The starting design was a helical minibinder of 87 residues, set against a bacterial thioredoxin-like fold domain-containing protein.

Target: MQFIVYTRRGDSHGATIAGLIRALLSSRMVAGHVQLIDDPDLLRMNYISNVPTVMLDGSYISSGYVPTRSELETAIDRRQQALALSRSVFENTGDSRRWRR

Starting binder: SNLSPREAALLIFEKFKDEALIKVSDELIEKLKNVVREVNEKYGLGVNVEKAVNGFVIVFKGLRKGQLTEDEAKEILQRLFERLASQ

Predicted structure:
Amino acid sequence: MQFIVYTRRGDSHGATIAGLIRALLSSRMVAGHVQLIDDPDLLRMNYISNVPTVMLDGSYISSGYVPTRSELETAIDRRQQALALSRSVFENTGDSRRWRR
Amino acid sequence: SNLSPREAALLIFEKFKDEALIKVSDELIEKLKNVVREVNEKYGLGVNVEKAVNGFVIVFKGLRKGQLTEDEAKEILQRLFERLASQ
């Protein structure tokens, strides 16, 4: 799963949020990565009008406020649940011999 | 009119979403099979009916249980139809 934290330069909130997300991913043994973006041009190009803004796999977790630890944990859990259901759907479409190629 | 595998998945999802949220019955599953067959024939998608219907059932049950948002359900089904149409 892919997190993006939008912030502005000189604002420590972005780094704090990114650090908490990395700690949560590590403690839960979840494969994922956190990108911190403070470039004003990239904020504009991605239509980010408020900071901090936290996104997970293209969906907002928070916009214009620092998310709580609980909000981040809930977002991770829900995304894992959706990914598990997706894997279940696609397991029945695969050819079992594909792994031998 | 041309219909992509992703568009087909969405049309079928919207057709059955409200009924499926009440109950995923054997009657609903049979209607779903018929609609997938009709879409395959009309638009030449070549999607495996059994695999497509199984995907819808899993997703609708996940929606009913609050395990998926509608956007997540649509994403999964669009990707499923793309996969099945490429086989």
């Amino acid at each position: 799963m892919q997190f993006i934290v939008y912030t502005r330069r000189g604002d420590s909130h972005g780094a704090t949020i990114a650090g908490l997300i990395r700690a949560l991913l590590s403690s839960r043994m979840v494969a994922g990565h956190v990108q911190l973006i403070d470039d004003p041009d990239l904020l504009r190009m991605n239509y980010i009008s408020n900071v901090p803004t936290v996104m997970l796999d293209g969906s907002y977790i928070s916009s214009g406020y620092v998310p709580t630890r609980s909000e981040l944990e809930t977002a991770i859990d829900r995304r894992q649940q959706a990914l598990a259901l997706s894997r279940s759907v696609f397991e029945n479409t695969g050819d079992s011999r594909r792994w031998r190629r | 009119s041309n219909l992509s595998p992703r568009e087909a998945a969405l049309l079928i999802f919207e057709k059955f979403k409200d009924e499926a949220l009440i109950k995923v019955s054997d009657e609903l599953i049979e209607k779903l099979k018929n609609v997938v067959r009709e879409v395959n024939e009309k638009y030449g998608l070549g999607v495996n009916v059994e695999k497509a219907v199984n995907g819808f059932v899993i997703v609708f049950k996940g929606l009913r249980k609050g395990q998926l948002t509608e956007d997540e359900a649509k994403e999964i089904l669009q990707r499923l139809f793309e996969r099945l149409a490429s086989q």

The binder's third and fourth helices and the loop between them lay against a helix near the target's C-terminus. Binder L68, I58, I76 and L80 covered a strip formed by target A82, L85, S86, V89 and F90, while binder E75 made a salt bridge with target R79. All structures, and all verdicts on whether binding rose, fell or held, came from computation rather than experiment. Each design was compared with the best one so far, called the reference.

## Design 1: L84Y and Q87S

L to Y at position 84 came with Q to S at position 87. L84 had only grazed target T93, and Q87 had no steady contact. The pair was predicted to destabilize the complex. No reliable pose emerged, and the sparse original contacts did not explain why.

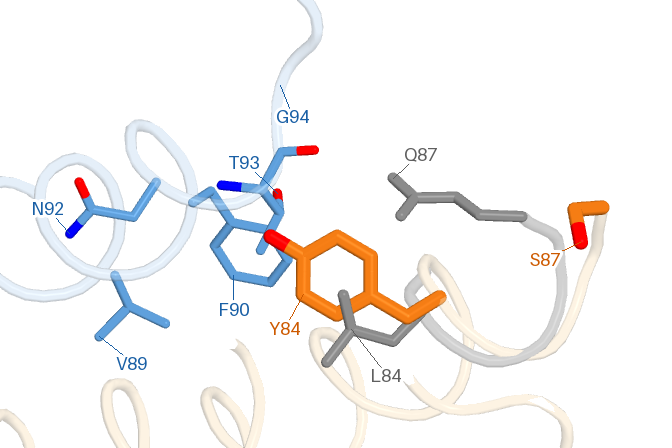
L84Y and Q87S overlaid on the earlier pose near target F90 and T93, with old side chains gray, new ones orange and target residues blue. Dashes in these pictures mark polar contacts in a single prediction; only those that persist from model to model count as bonds in the text.

## Design 2: K51R and L68P

K to R at position 51 replaced a contact with target T93, and L to P at position 68 replaced packing against A82 and L85. Predicted affinity was far lower, with no dependable pose. Proline may have distorted the loop, though the substitutions were not tested separately.

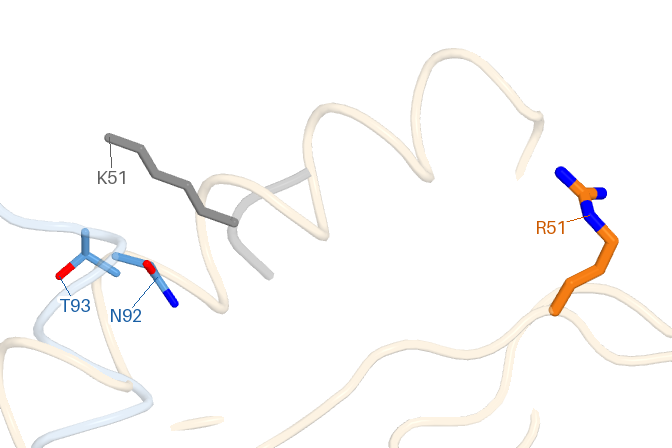
K51R overlaid on the earlier pose beside target N92 and T93.

## Design 3: I58K and R79E

Here I to K at position 58 joined R to E at position 79. I58 had rested on target V89, while binder R79 had hydrogen-bonded to S86 and touched F90. This design was predicted to bind better and became the reference.

K58 kept the V89 contact and added hydrogen bonds to the side chain and backbone of S88, while E79 stayed against F90. Lysine can pack with its hydrocarbon stem and bond with its tip, and glutamate may suit this arginine-rich region. Either could have supplied the gain.

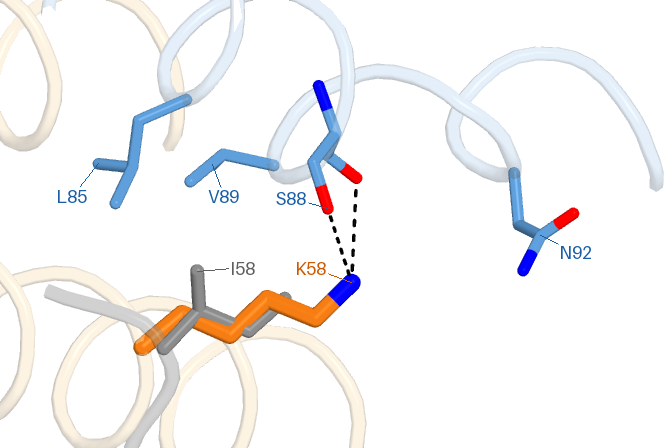
I58K with target L85, S88, V89 and N92.

## Design 4: R83K

R to K at position 83 altered a residue lying on target F90. Predicted affinity was essentially unchanged, so the reference kept arginine. Lysine touched F90 and T93, suggesting that either long, basic side chain served at this stage.

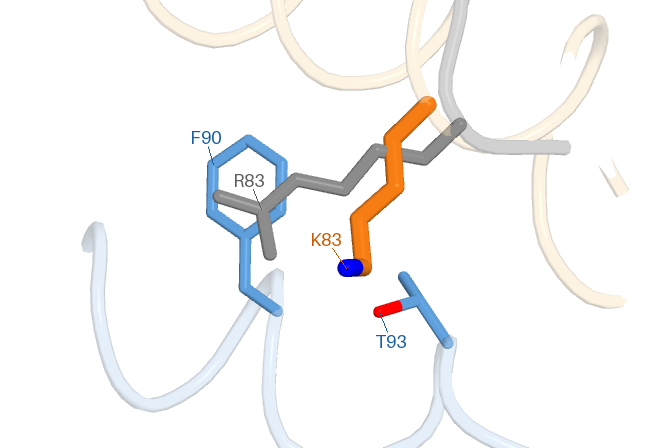
R83K with target F90 and T93.

## Design 5: E79V

E to V at position 79 also changed a neighbor of target F90. It was predicted to diminish binding. Valine still touched F90, so the contacts offered no explanation, but the lost negative charge or valine's poorer fit to a helix may have mattered.

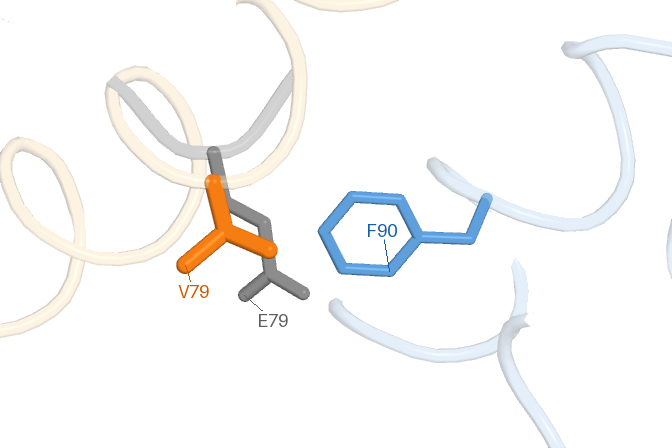
E79V beside target F90.

## Design 6: G55K

G to K at position 55 added a side chain where the third helix had just brushed target V89. The design was predicted to bind worse. K55 packed against V89 and hydrogen-bonded to its backbone, and binder K58 reached L85, but binder L80 lost V89. The added bulk may have displaced more useful packing.

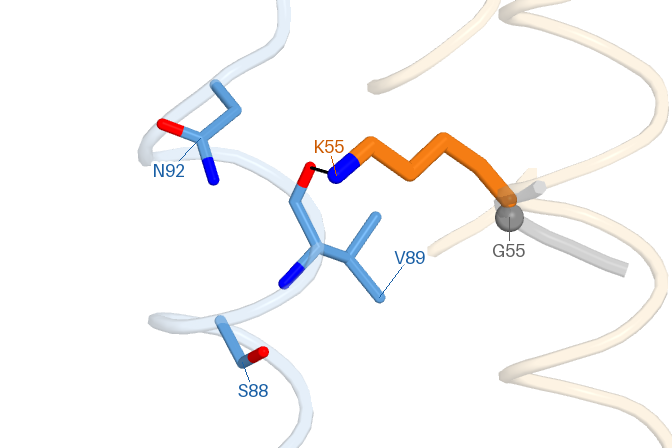
G55K with target S88, V89 and N92.

## Design 7: Q67Y and I76Y

Q to Y at position 67 accompanied I to Y at position 76. Q67 had skimmed target R78, Q81, A82 and L85, whereas I76 had sat against S86, V89 and F90. The pair was predicted to destabilize the complex severely, and no trustworthy pose was found. A ring at the central position 76 may have been too large.

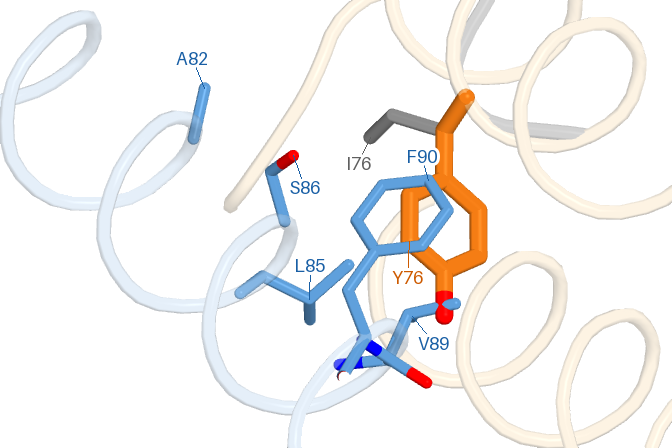
I76Y overlaid on the earlier pose among target A82, L85, S86, V89 and F90.

## Design 8: K51Y and G66Y

The substitutions were K to Y at position 51 and G to Y at position 66. In the reference, K51 hydrogen-bonded to the backbone of target N92, and G66 lightly touched R78. Predicted affinity was lower. Y51 lay against N92 and T93, and Y66 against Q81 and L85. This packing perhaps failed to repay the lost hydrogen bond or the glycine's flexibility.

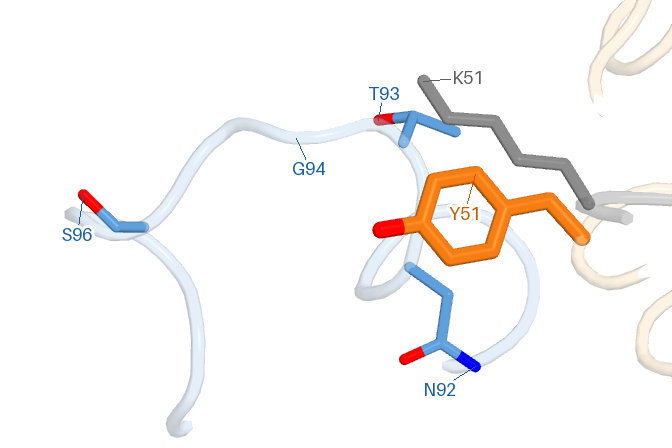
K51Y with target N92, T93, G94 and S96.

## Design 9: K58L and R83A

K to L at position 58 was paired with R to A at position 83. K58 had bonded to target S88 and packed on V89, and R83 had touched F90. Together they were predicted to diminish binding. L58 contacted V89 and N92 but could not hydrogen-bond to S88, while A83 still met F90. Losing either the polar tip or the long side chain could have been responsible.

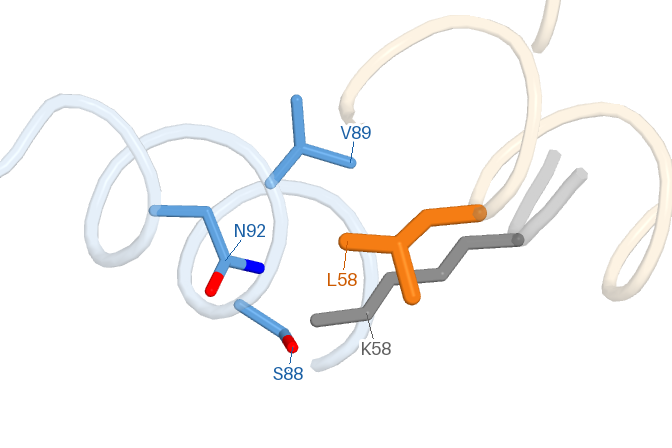
K58L with target S88, V89 and N92.

## Design 10: L11K and I76L

L to K at position 11 changed a first-helix residue with no steady target contact, and I to L at position 76 changed the one against S86, V89 and F90. The combination was predicted to stabilize the complex, and both were carried forward.

K11 remained out of contact. L76 kept S86 and F90 but exchanged V89 for W99, in the target's tail. Binder E72 and E75 also reached W99, and E75 met R101. Leucine's shape plausibly helped accommodate the tail, although an indirect contribution from K11 could not be excluded.

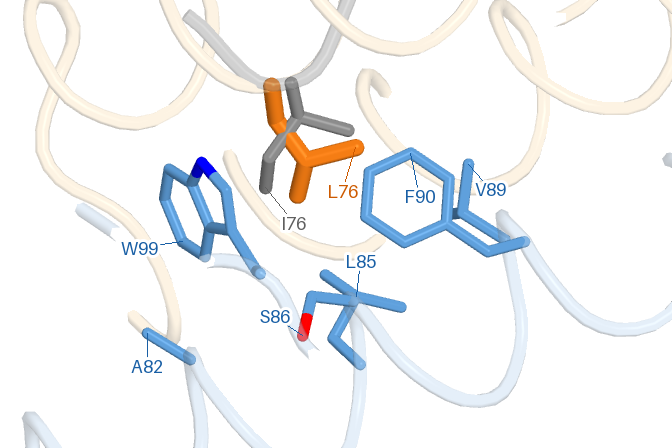
I76L with target S86, V89, F90 and W99.

## Design 11: L76Q and R83Y

L to Q at position 76 came with R to Y at position 83. L76 had touched target S86, F90 and W99. R83 by now lay along F90, D95 and R97, forming a salt bridge with D95 and hydrogen bonds to the D95 and R97 backbone, despite R97's like charge. The design was predicted to bind far worse. It had no reliable pose, probably because it put a polar group between aromatic rings, removed arginine's bonds, or both.

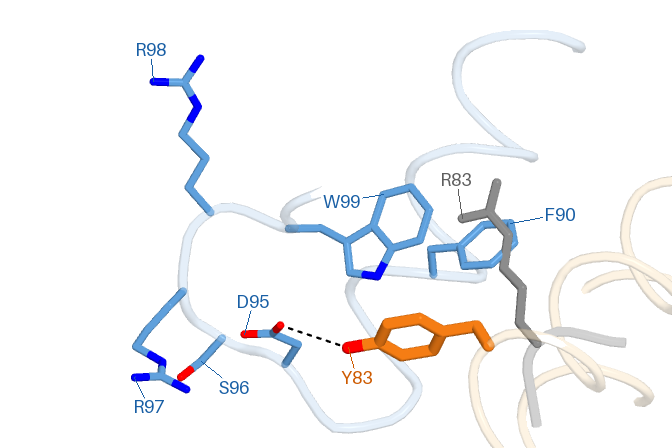
R83Y overlaid on the earlier pose near target F90, D95, R97 and W99.

## Design 12: E75D

E to D at position 75 shortened a side chain resting on target W99 and R101. This was predicted to boost binding, and it became the new reference. D75 hydrogen-bonded to W99 and stayed against R101. Binder E79 gained a salt bridge with R97, and binder R83 and Q87 gained packing on T93. The shorter acid apparently positioned its carboxylate better and let the tail settle.

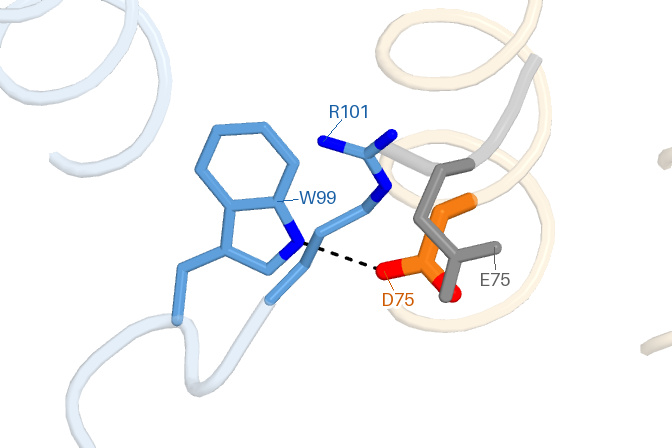
E75D with target W99 and R101.

## Design 13: K51L and L68M

K to L at position 51 was combined with L to M at position 68. K51 had touched target N92 and bonded to its backbone, and L68 had covered A82 and L85. Predicted affinity was much lower.

M68 kept those partners, but L51 only grazed N92 and T93. Binder L76 regained V89, while Q67 lost its backbone hydrogen bond to R78, E72 its packing on W99, and D75 its bond to W99. Either substitution may have loosened the wider interface.

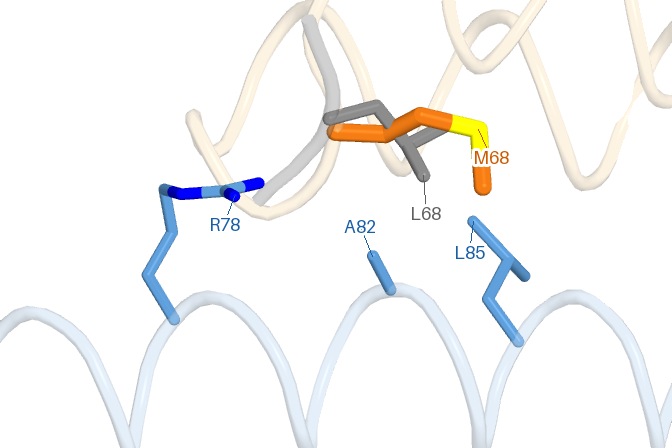
L68M with target R78, A82 and L85.

## Design 14: E72L and L80N

E to L at position 72 joined L to N at position 80. E72 had formed salt bridges with target R78, R79 and R101 and touched W99, while L80 had covered V89 and F90. The pair was predicted to destabilize the complex greatly, leaving no credible pose. Both looked like mismatches: a nonpolar residue among arginines and a polar one on a hydrophobic patch.

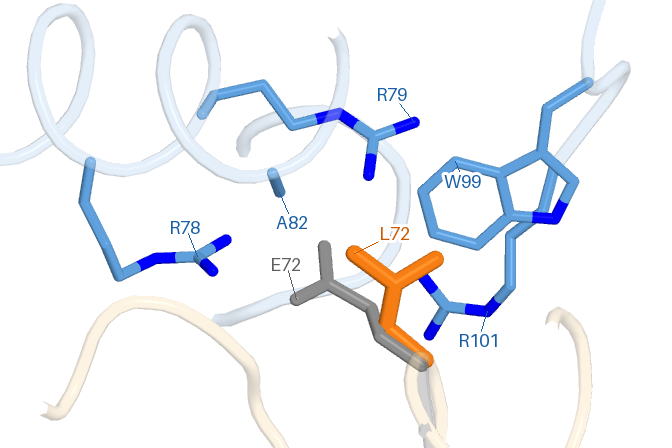
E72L overlaid on the earlier pose near target R78, R79, W99 and R101.

## Design 15: L76I and R83V

L to I at position 76 altered the contact with target S86, F90 and W99. R to V at position 83 replaced the arginine spanning F90, T93, D95 and R97. The design was predicted to bind much worse. I76 touched S86 and V89, and V83 only F90. Binder E72 and D75 lost W99, and D75 also lost R101, suggesting that one or both substitutions released the tail.

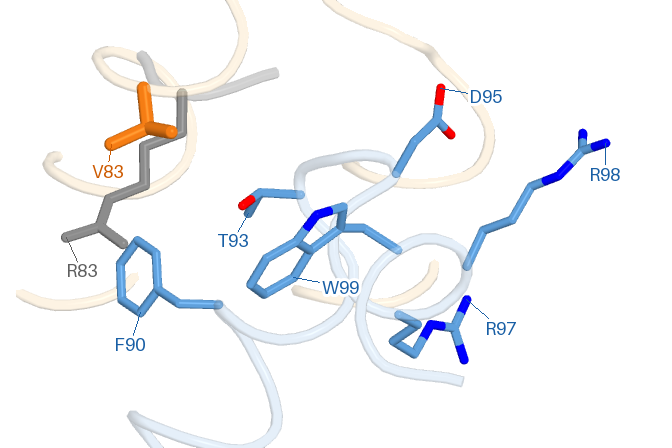
R83V with target F90, T93, D95 and R97.

## Design 16: E79L

E to L at position 79 replaced a residue that packed on target F90 and paired with R97. It was predicted to diminish binding sharply. Leucine still touched F90, but the salt bridge vanished and the pose shifted, breaking binder K51's bond to N92, Q67's bond to R78 and E72's packing on W99. As with valine, packing alone seemed unable to replace the acid.

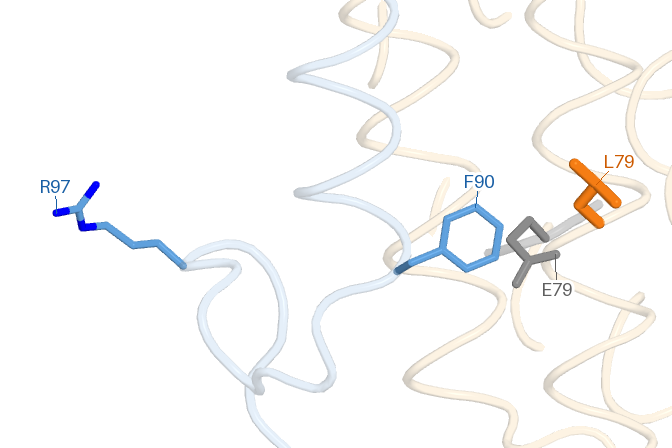
E79L with target F90 and R97.

## The resulting binder

Design 12 was the best overall, carrying L11K, I58K, E75D, I76L and R79E. Its predicted affinity was far higher than the starting design's, and its interface was modelled with confidence.

Final binder: SNLSPREAALKIFEKFKDEALIKVSDELIEKLKNVVREVNEKYGLGVNVEKAVNGFVKVFKGLRKGQLTEDEAKDLLQELFERLASQ

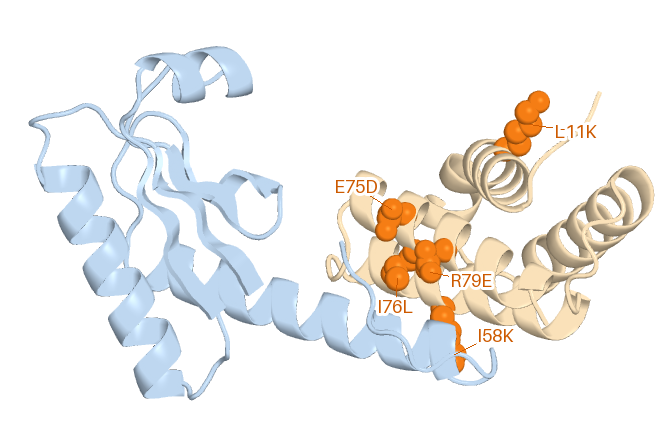
The final complex, with the target pale blue, the binder pale orange and side chains that differ from the start as orange spheres.

The predictions favored a hydrophobic center, with binder leucines at 68, 76 and 80 covering target A82, L85, V89, F90 and W99. Beside it they favored acids: E72 facing R78, R79 and R101, D75 bonding to W99, and E79 pairing with R97. Long basic side chains completed the rim, with K51 at target N92, K58 at S88 and R83 at D95. Positions 75 and 79 had the most direct support, since the others mostly changed in pairs.

The predictions disfavored nonpolar residues at 79, lysine in place of G55, and designs that put polar or aromatic side chains in the center or removed the rim's hydrogen bonds.